The target is a polymerase beta nucleotidyltransferase domain-containing protein from Candidatus Roizmanbacteria.

Target sequence: MYIGPFYFDTKEIFGKYPEVKLVYFFGSQAEGKAGPMSDYDFAIYFDEKTPKQKRFDLILKLNGILTSLFKTNQVDIVTLNDDVGSLLKYQAIKGKLIYHVEPYKMIAEPQVLNEYFDFQVFSKQHNL

Starting nanobody, numbered sequentially along the chain: QVQLVESGGGLVQAGGSLRLSCAASRSNVRIKVMGWYRQAPGKQRELVADITRYGSKRYADSVKGRFTIARDNAKNTAYLQMNSLKPEDTAVYYCNAIRYAGGKESLWGQGTQVTVSS

All structures and effects on binding came from a model's predictions, and none was measured.

## Design 1: positions 30 and 54

Binder arginine 30 was changed to leucine and tyrosine 54 to arginine. Arg30, in the CDR1 loop, had formed salt bridges with target Asp39 and Asp76. Tyr54, in CDR2, had hydrogen-bonded to target Asp41 and lain against Asp76, Ile77, Val78 and Leu88.

The model judged this design far less likely to bind than the start, which remained the running best. No reliable pose emerged. Losing the salt bridges or placing a charge on a largely hydrophobic patch could have been responsible.

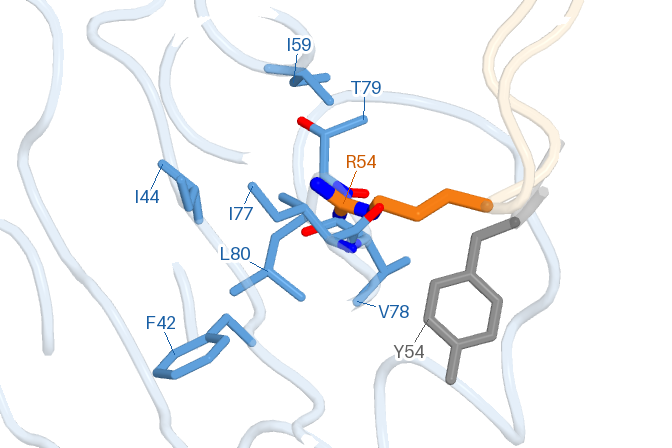
Tyrosine 54 to arginine, overlaid on the earlier pose, with the old side chain gray, the new one orange and target residues including Ile77 and Val78 blue. Dashes in these pictures mark polar contacts in a single prediction; some don't hold up in repeat predictions, and the text doesn't count them.

## Design 2: positions 54 and 98

The substitutions were tyrosine 54 to tryptophan, on that same patch, and isoleucine 98 to phenylalanine, where CDR3 had rested on target Leu60.

The predicted chance of binding was about unchanged, so neither was kept. Trp54 still covered target Asp76, Val78 and Leu88 without bonding to Asp41, while Phe98 found no stable contact. The Asp41 bond may therefore have been dispensable.

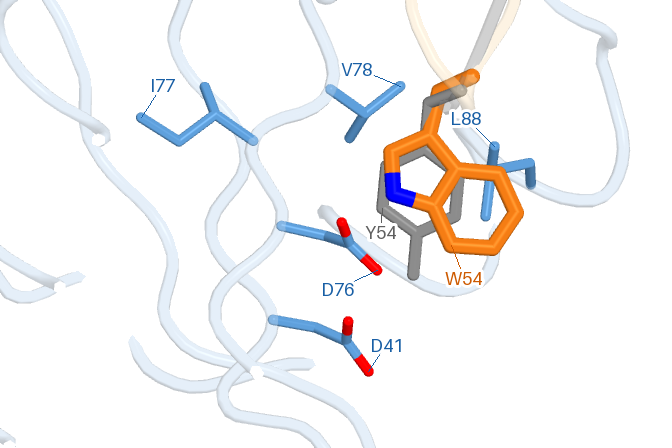
Tyrosine 54 to tryptophan, beside target Asp41, Asp76, Val78 and Leu88.

## Design 3: positions 52 and 57

In CDR2, threonine 52 went to tyrosine and lysine 57 to aspartate. Thr52 had leaned on target Phe56, which Lys57 only grazed.

By the model, this design was more likely to bind, and it became the running best. Tyr52 reached target Phe56, Ile59 and Ile77, hydrogen-bonding to Asn63 and the Ile77 backbone. Binder Asp57 made a salt bridge and a backbone hydrogen bond with target Lys52. Fuller packing and a complementary charge may both have helped.

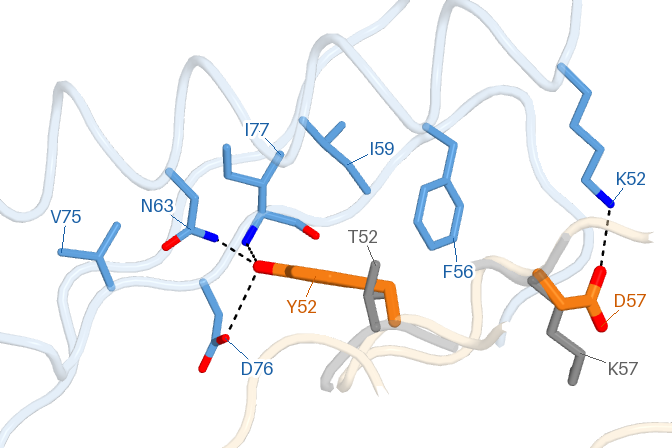
Threonine 52 to tyrosine and lysine 57 to aspartate, with target Lys52, Phe56, Ile59, Asn63 and Ile77.

## Design 4: positions 51 and 52

Isoleucine 51 to valine was paired with tyrosine 52 to lysine. Binder Ile51 had only brushed target Phe56, whereas Tyr52 had covered Phe56, Ile59 and Ile77.

Binding became far less likely in the prediction, and the pair was dropped. The model could not place the nanobody with confidence. A charged lysine probably suited the hydrophobic surface poorly, although the valine may also have disturbed the loop.

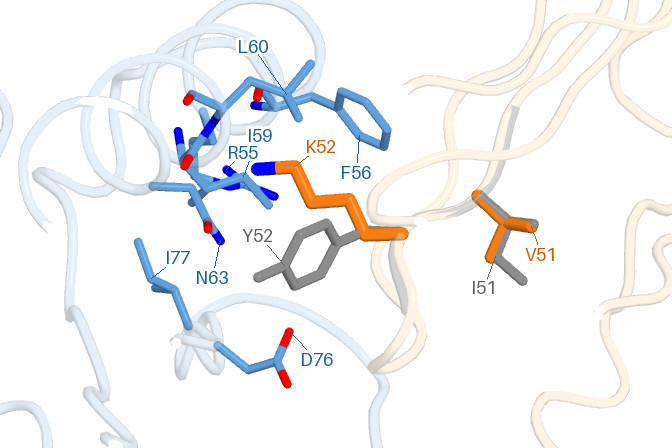
Tyrosine 52 to lysine and isoleucine 51 to valine, overlaid on the earlier pose near target Phe56, Ile59 and Ile77.

## Design 5: positions 54 and 58

This design changed tyrosine 54 to methionine and arginine 58 to serine. Tyr54 had occupied the patch around target Val78. Arg58 had lain along target Gln53 and Phe56 and formed a salt bridge with target Asp57.

The model rated it far less likely to bind than the running best and gave no dependable pose. Since position 54 had accepted tryptophan, losing the arginine seemed the likelier cause, though the two effects were not separated.

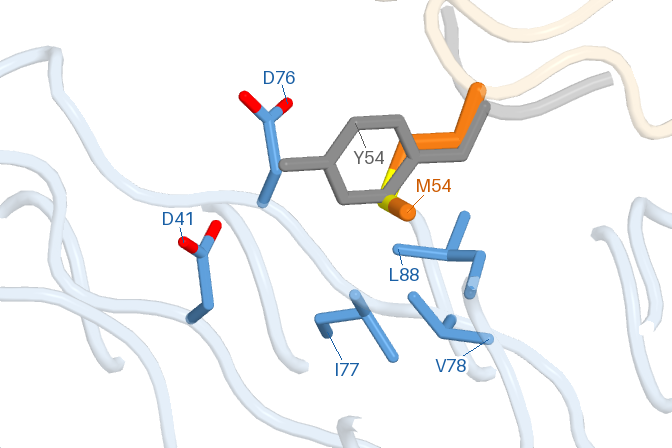
Tyrosine 54 to methionine, overlaid on the earlier pose beside target Asp41, Val78 and Leu88.

## Design 6: positions 55 and 98

Glycine 55 was changed to alanine and isoleucine 98 to leucine. In the running best, these binder residues only skimmed target Val84 and Leu60, respectively.

The result was less likely to bind, by the model, and was set aside. Ala55 gained no real contact, and Leu98 held none steadily. Binder Arg30 lost its hold on target Asn73, and Tyr54 its bond to target Asp41, suggesting a shift in the loops.

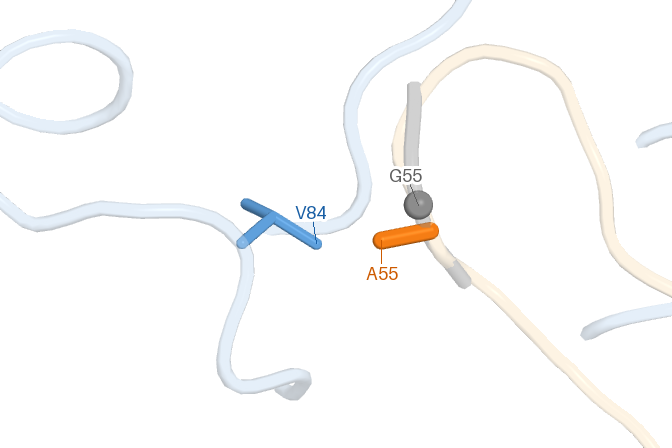
Glycine 55 to alanine, next to target Val84.

## Design 7: position 56

The only substitution was serine 56 to methionine, in CDR2. The serine had hydrogen-bonded to target Asp82.

The model found binding more likely, making this the running best. Met56 nestled among target Lys52, Arg55, Phe56, Thr79 and Asp82. Binder Tyr52 traded its bond to target Asn63 for bonds to the backbone of Phe56 and Leu60. The long, flexible methionine apparently filled space that serine had left empty.

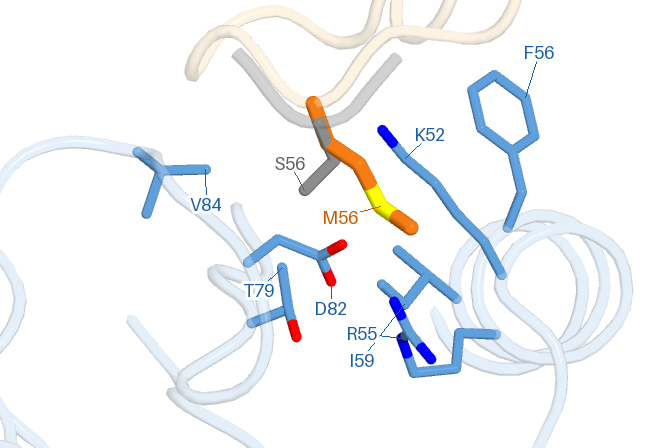
Serine 56 to methionine, among target Lys52, Arg55, Phe56, Thr79 and Asp82.

## Design 8: positions 32 and 100

Lysine 32 to phenylalanine came with tyrosine 100 to asparagine. Lys32, in CDR1, had hydrogen-bonded to target Asn63 and the backbone of Asn73 and Val75. Tyr100, in CDR3, had stretched along target Leu60, Asn63, Gly64 and Thr67.

Predicted to be far less likely to bind, the design was discarded. It had no trustworthy pose. A phenyl ring cannot donate lysine's hydrogen bonds and asparagine covers less surface than tyrosine, so either change could explain the drop.

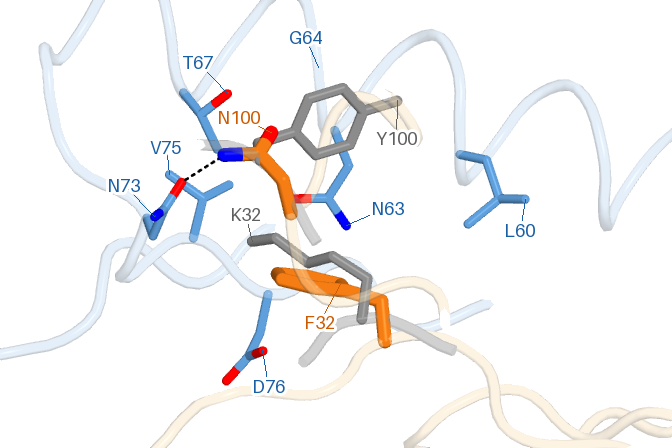
Lysine 32 to phenylalanine and tyrosine 100 to asparagine, with target Leu60, Asn63, Thr67 and Asn73.

## Design 9: positions 32 and 58

Here lysine 32 went to glutamine, as did arginine 58. Lys32 had made the hydrogen bonds around target Asn63, and Arg58 had engaged target Gln53, Phe56 and Asp57.

Compared with the running best, binding was far less likely by the model. Gln32 hardly reached the lysine's partners, and Gln58 kept only the contact with target Phe56. Polarity alone seemed unable to replace length and positive charge at one or both sites.

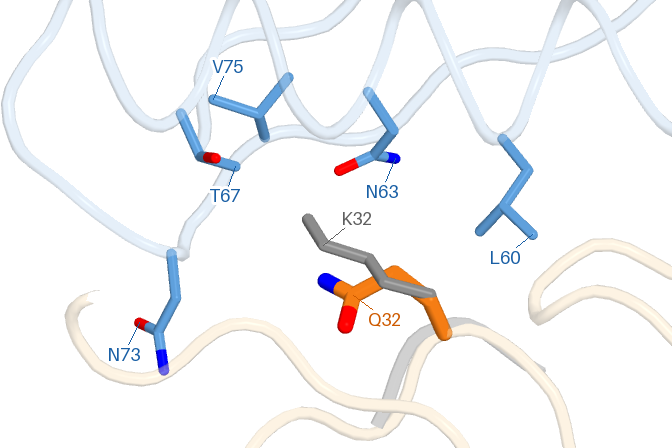
Lysine 32 to glutamine, near target Asn63, Asn73 and Val75.

## Design 10: position 57

Binder aspartate 57, which had paired with target Lys52, was changed to glycine.

This alone left the nanobody far less likely to bind in the model, so Asp57 stayed. No convincing pose was found. The salt bridge probably mattered, though glycine's flexibility could also have loosened CDR2.

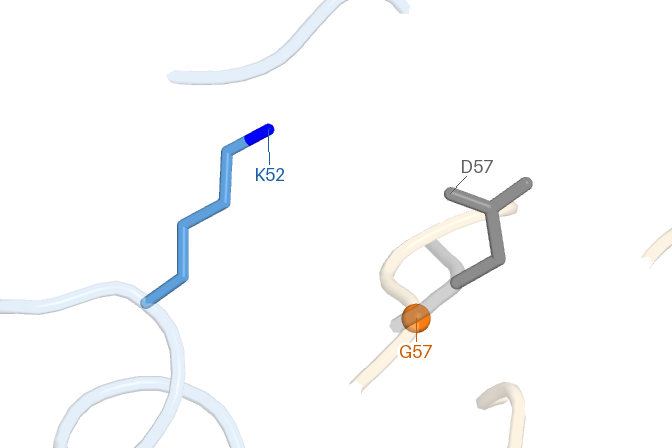
Aspartate 57 to glycine, opposite target Lys52.

## Design 11: positions 52 and 104

Tyrosine 52 to glycine was combined with lysine 104 to arginine. Tyr52 had pressed against target Phe56, Ile59 and Leu60, while Lys104, in CDR3, scarcely met Leu60.

The model considered the pair less likely to bind, and the running best stood. Gly52 only grazed target Phe56, and Arg104 remained as peripheral as the lysine. Removing the aromatic ring was the more plausible cost.

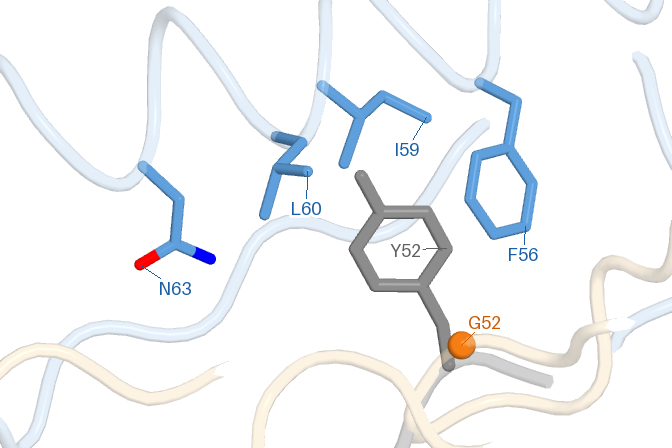
Tyrosine 52 to glycine, with target Phe56, Ile59, Leu60 and Asn63.

## Design 12: position 98

Isoleucine 98 to leucine was now tried alone. In this running best, Ile98 sat against target Leu60.

The computed likelihood of binding fell, and isoleucine was retained. Leu98 still met target Leu60, but binder Tyr52 lost its bonds to the target backbone while other contacts formed. A small repositioning may have been responsible, but the contacts did not clearly explain the result.

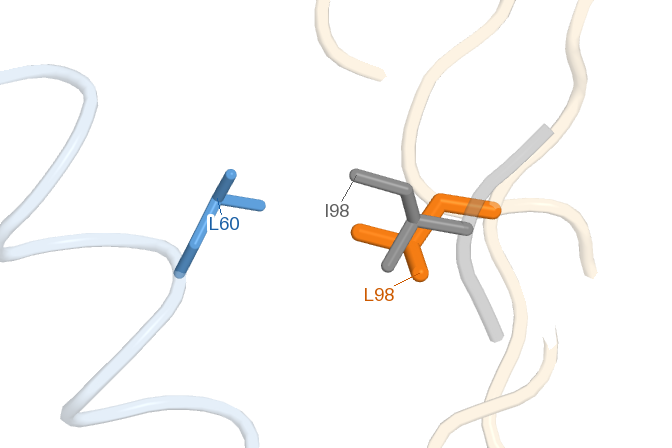
Isoleucine 98 to leucine, beside target Leu60.

## Design 13: position 56

Methionine 56 was changed to threonine, at the site lined by target Lys52, Arg55, Phe56, Thr79 and Asp82.

By the model, binding was far less likely, so Met56 was kept. Thr56 hydrogen-bonded to target Thr79 and Asp82 but gave up the packing. Together with the earlier serine, this suggested that filling the site counted for more than bonding to its polar groups.

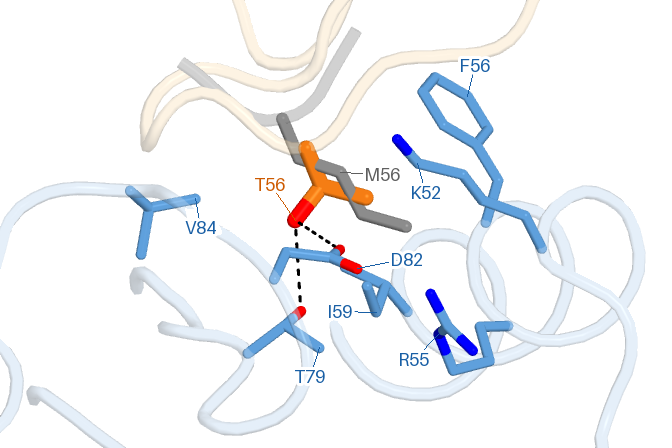
Methionine 56 to threonine, among target Arg55, Phe56, Thr79 and Asp82.

## Design 14: positions 32 and 52

The substitutions were lysine 32 to arginine and tyrosine 52 to isoleucine. Lys32 had bonded to target Asn63, Asn73 and Val75, and Tyr52 had covered target Phe56, Ile59 and Leu60.

This design came out far less likely to bind in the model and was not carried forward. Its pose was too uncertain to read. Arginine kept the charge but may have fitted poorly, while isoleucine lacked tyrosine's reach and hydroxyl group.

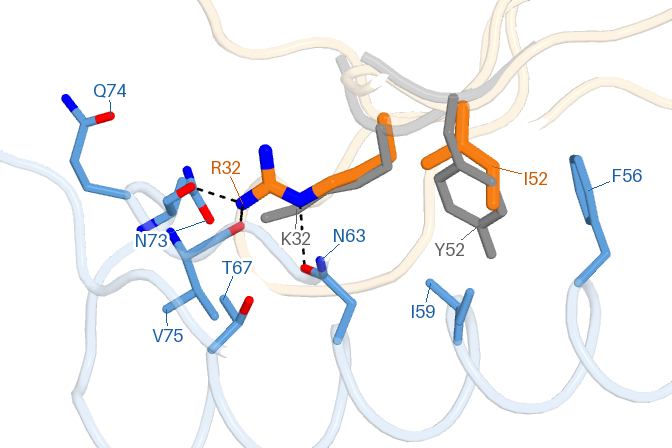
Lysine 32 to arginine and tyrosine 52 to isoleucine, with target Phe56, Ile59, Asn63 and Asn73.

## Design 15: position 30

Binder arginine 30 was changed to proline. It had bridged target Asp39 and Asp76 and contacted Asn73 and Gln74.

The prediction made binding far less likely than for the running best, with no settled pose. Like the leucine tried earlier, proline removed the charge facing the aspartates, which probably hurt. Its rigid ring may also have distorted CDR1.

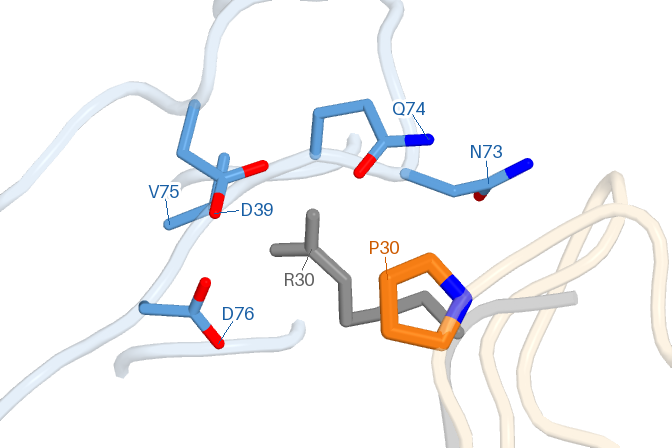
Arginine 30 to proline, near target Asp39, Asn73, Gln74 and Asp76.

## Design 16: positions 54 and 104

Tyrosine 54 to leucine was paired with lysine 104 to histidine. Tyr54 had lain on target Asp76, Val78 and Leu88, hydrogen-bonding to Asp76, while Lys104 only brushed target Leu60.

The model judged this design more likely to bind, and it became the running best. Leu54 preserved the packing without the hydrogen bond. His104 settled against target Leu60 and bonded to its backbone, contacts that binder Tyr100 gave up, and Lys32 gained a bond to target Thr67. Either substitution could have supplied the gain.

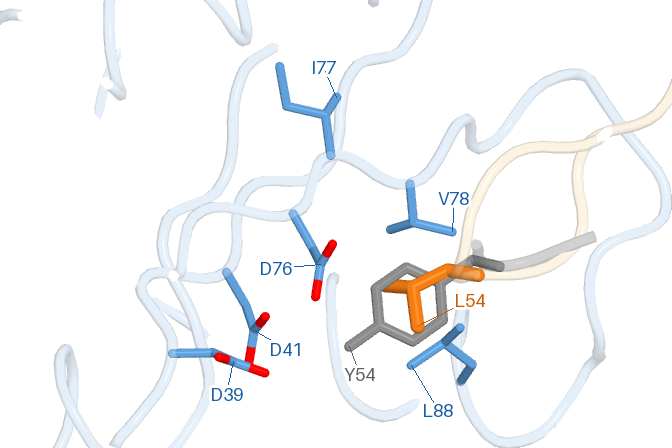
Tyrosine 54 to leucine, against target Asp76, Val78 and Leu88.

## The overall best and what the predictions favored

Design 16 was the overall best, far more likely to bind than the start by the model, with a confidently predicted interface. It carried threonine 52 to tyrosine, tyrosine 54 to leucine, serine 56 to methionine, lysine 57 to aspartate and lysine 104 to histidine.

Final sequence: QVQLVESGGGLVQAGGSLRLSCAASRSNVRIKVMGWYRQAPGKQRELVADIYRLGMDRYADSVKGRFTIARDNAKNTAYLQMNSLKPEDTAVYYCNAIRYAGGHESLWGQGTQVTVSS

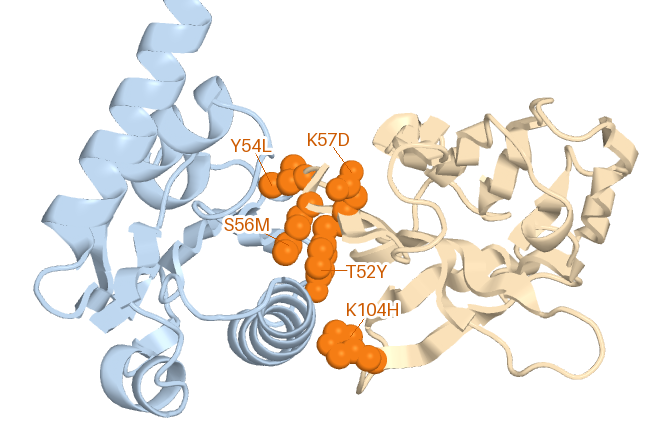
The final complex, with the target pale blue, the binder pale orange and side chains that differ from the start as orange spheres.

The predictions favored a binder whose CDR2 filled the surface around target Phe56, with tyrosine at 52 and a long hydrophobic side chain, methionine, at 56. They also favored matched charges: binder Arg30 facing target Asp39 and Asp76, binder Asp57 facing target Lys52, and probably binder Arg58 facing target Asp57. Binder Lys32 appeared to anchor hydrogen bonds around target Asn63, although it was never changed alone. Binder Val33, Asp50 and Arg53 also made contacts but went untested.

Binder position 54 accepted leucine, tyrosine or tryptophan against target Val78 and Leu88. In CDR3, the preferred combination was Ile98 and His104 on target Leu60, with Tyr100 further along that helix. The predictions argued against removing the paired charges, replacing Lys32 or Tyr52, putting a short polar residue at 56, or assuming that leucine could stand in for isoleucine at 98.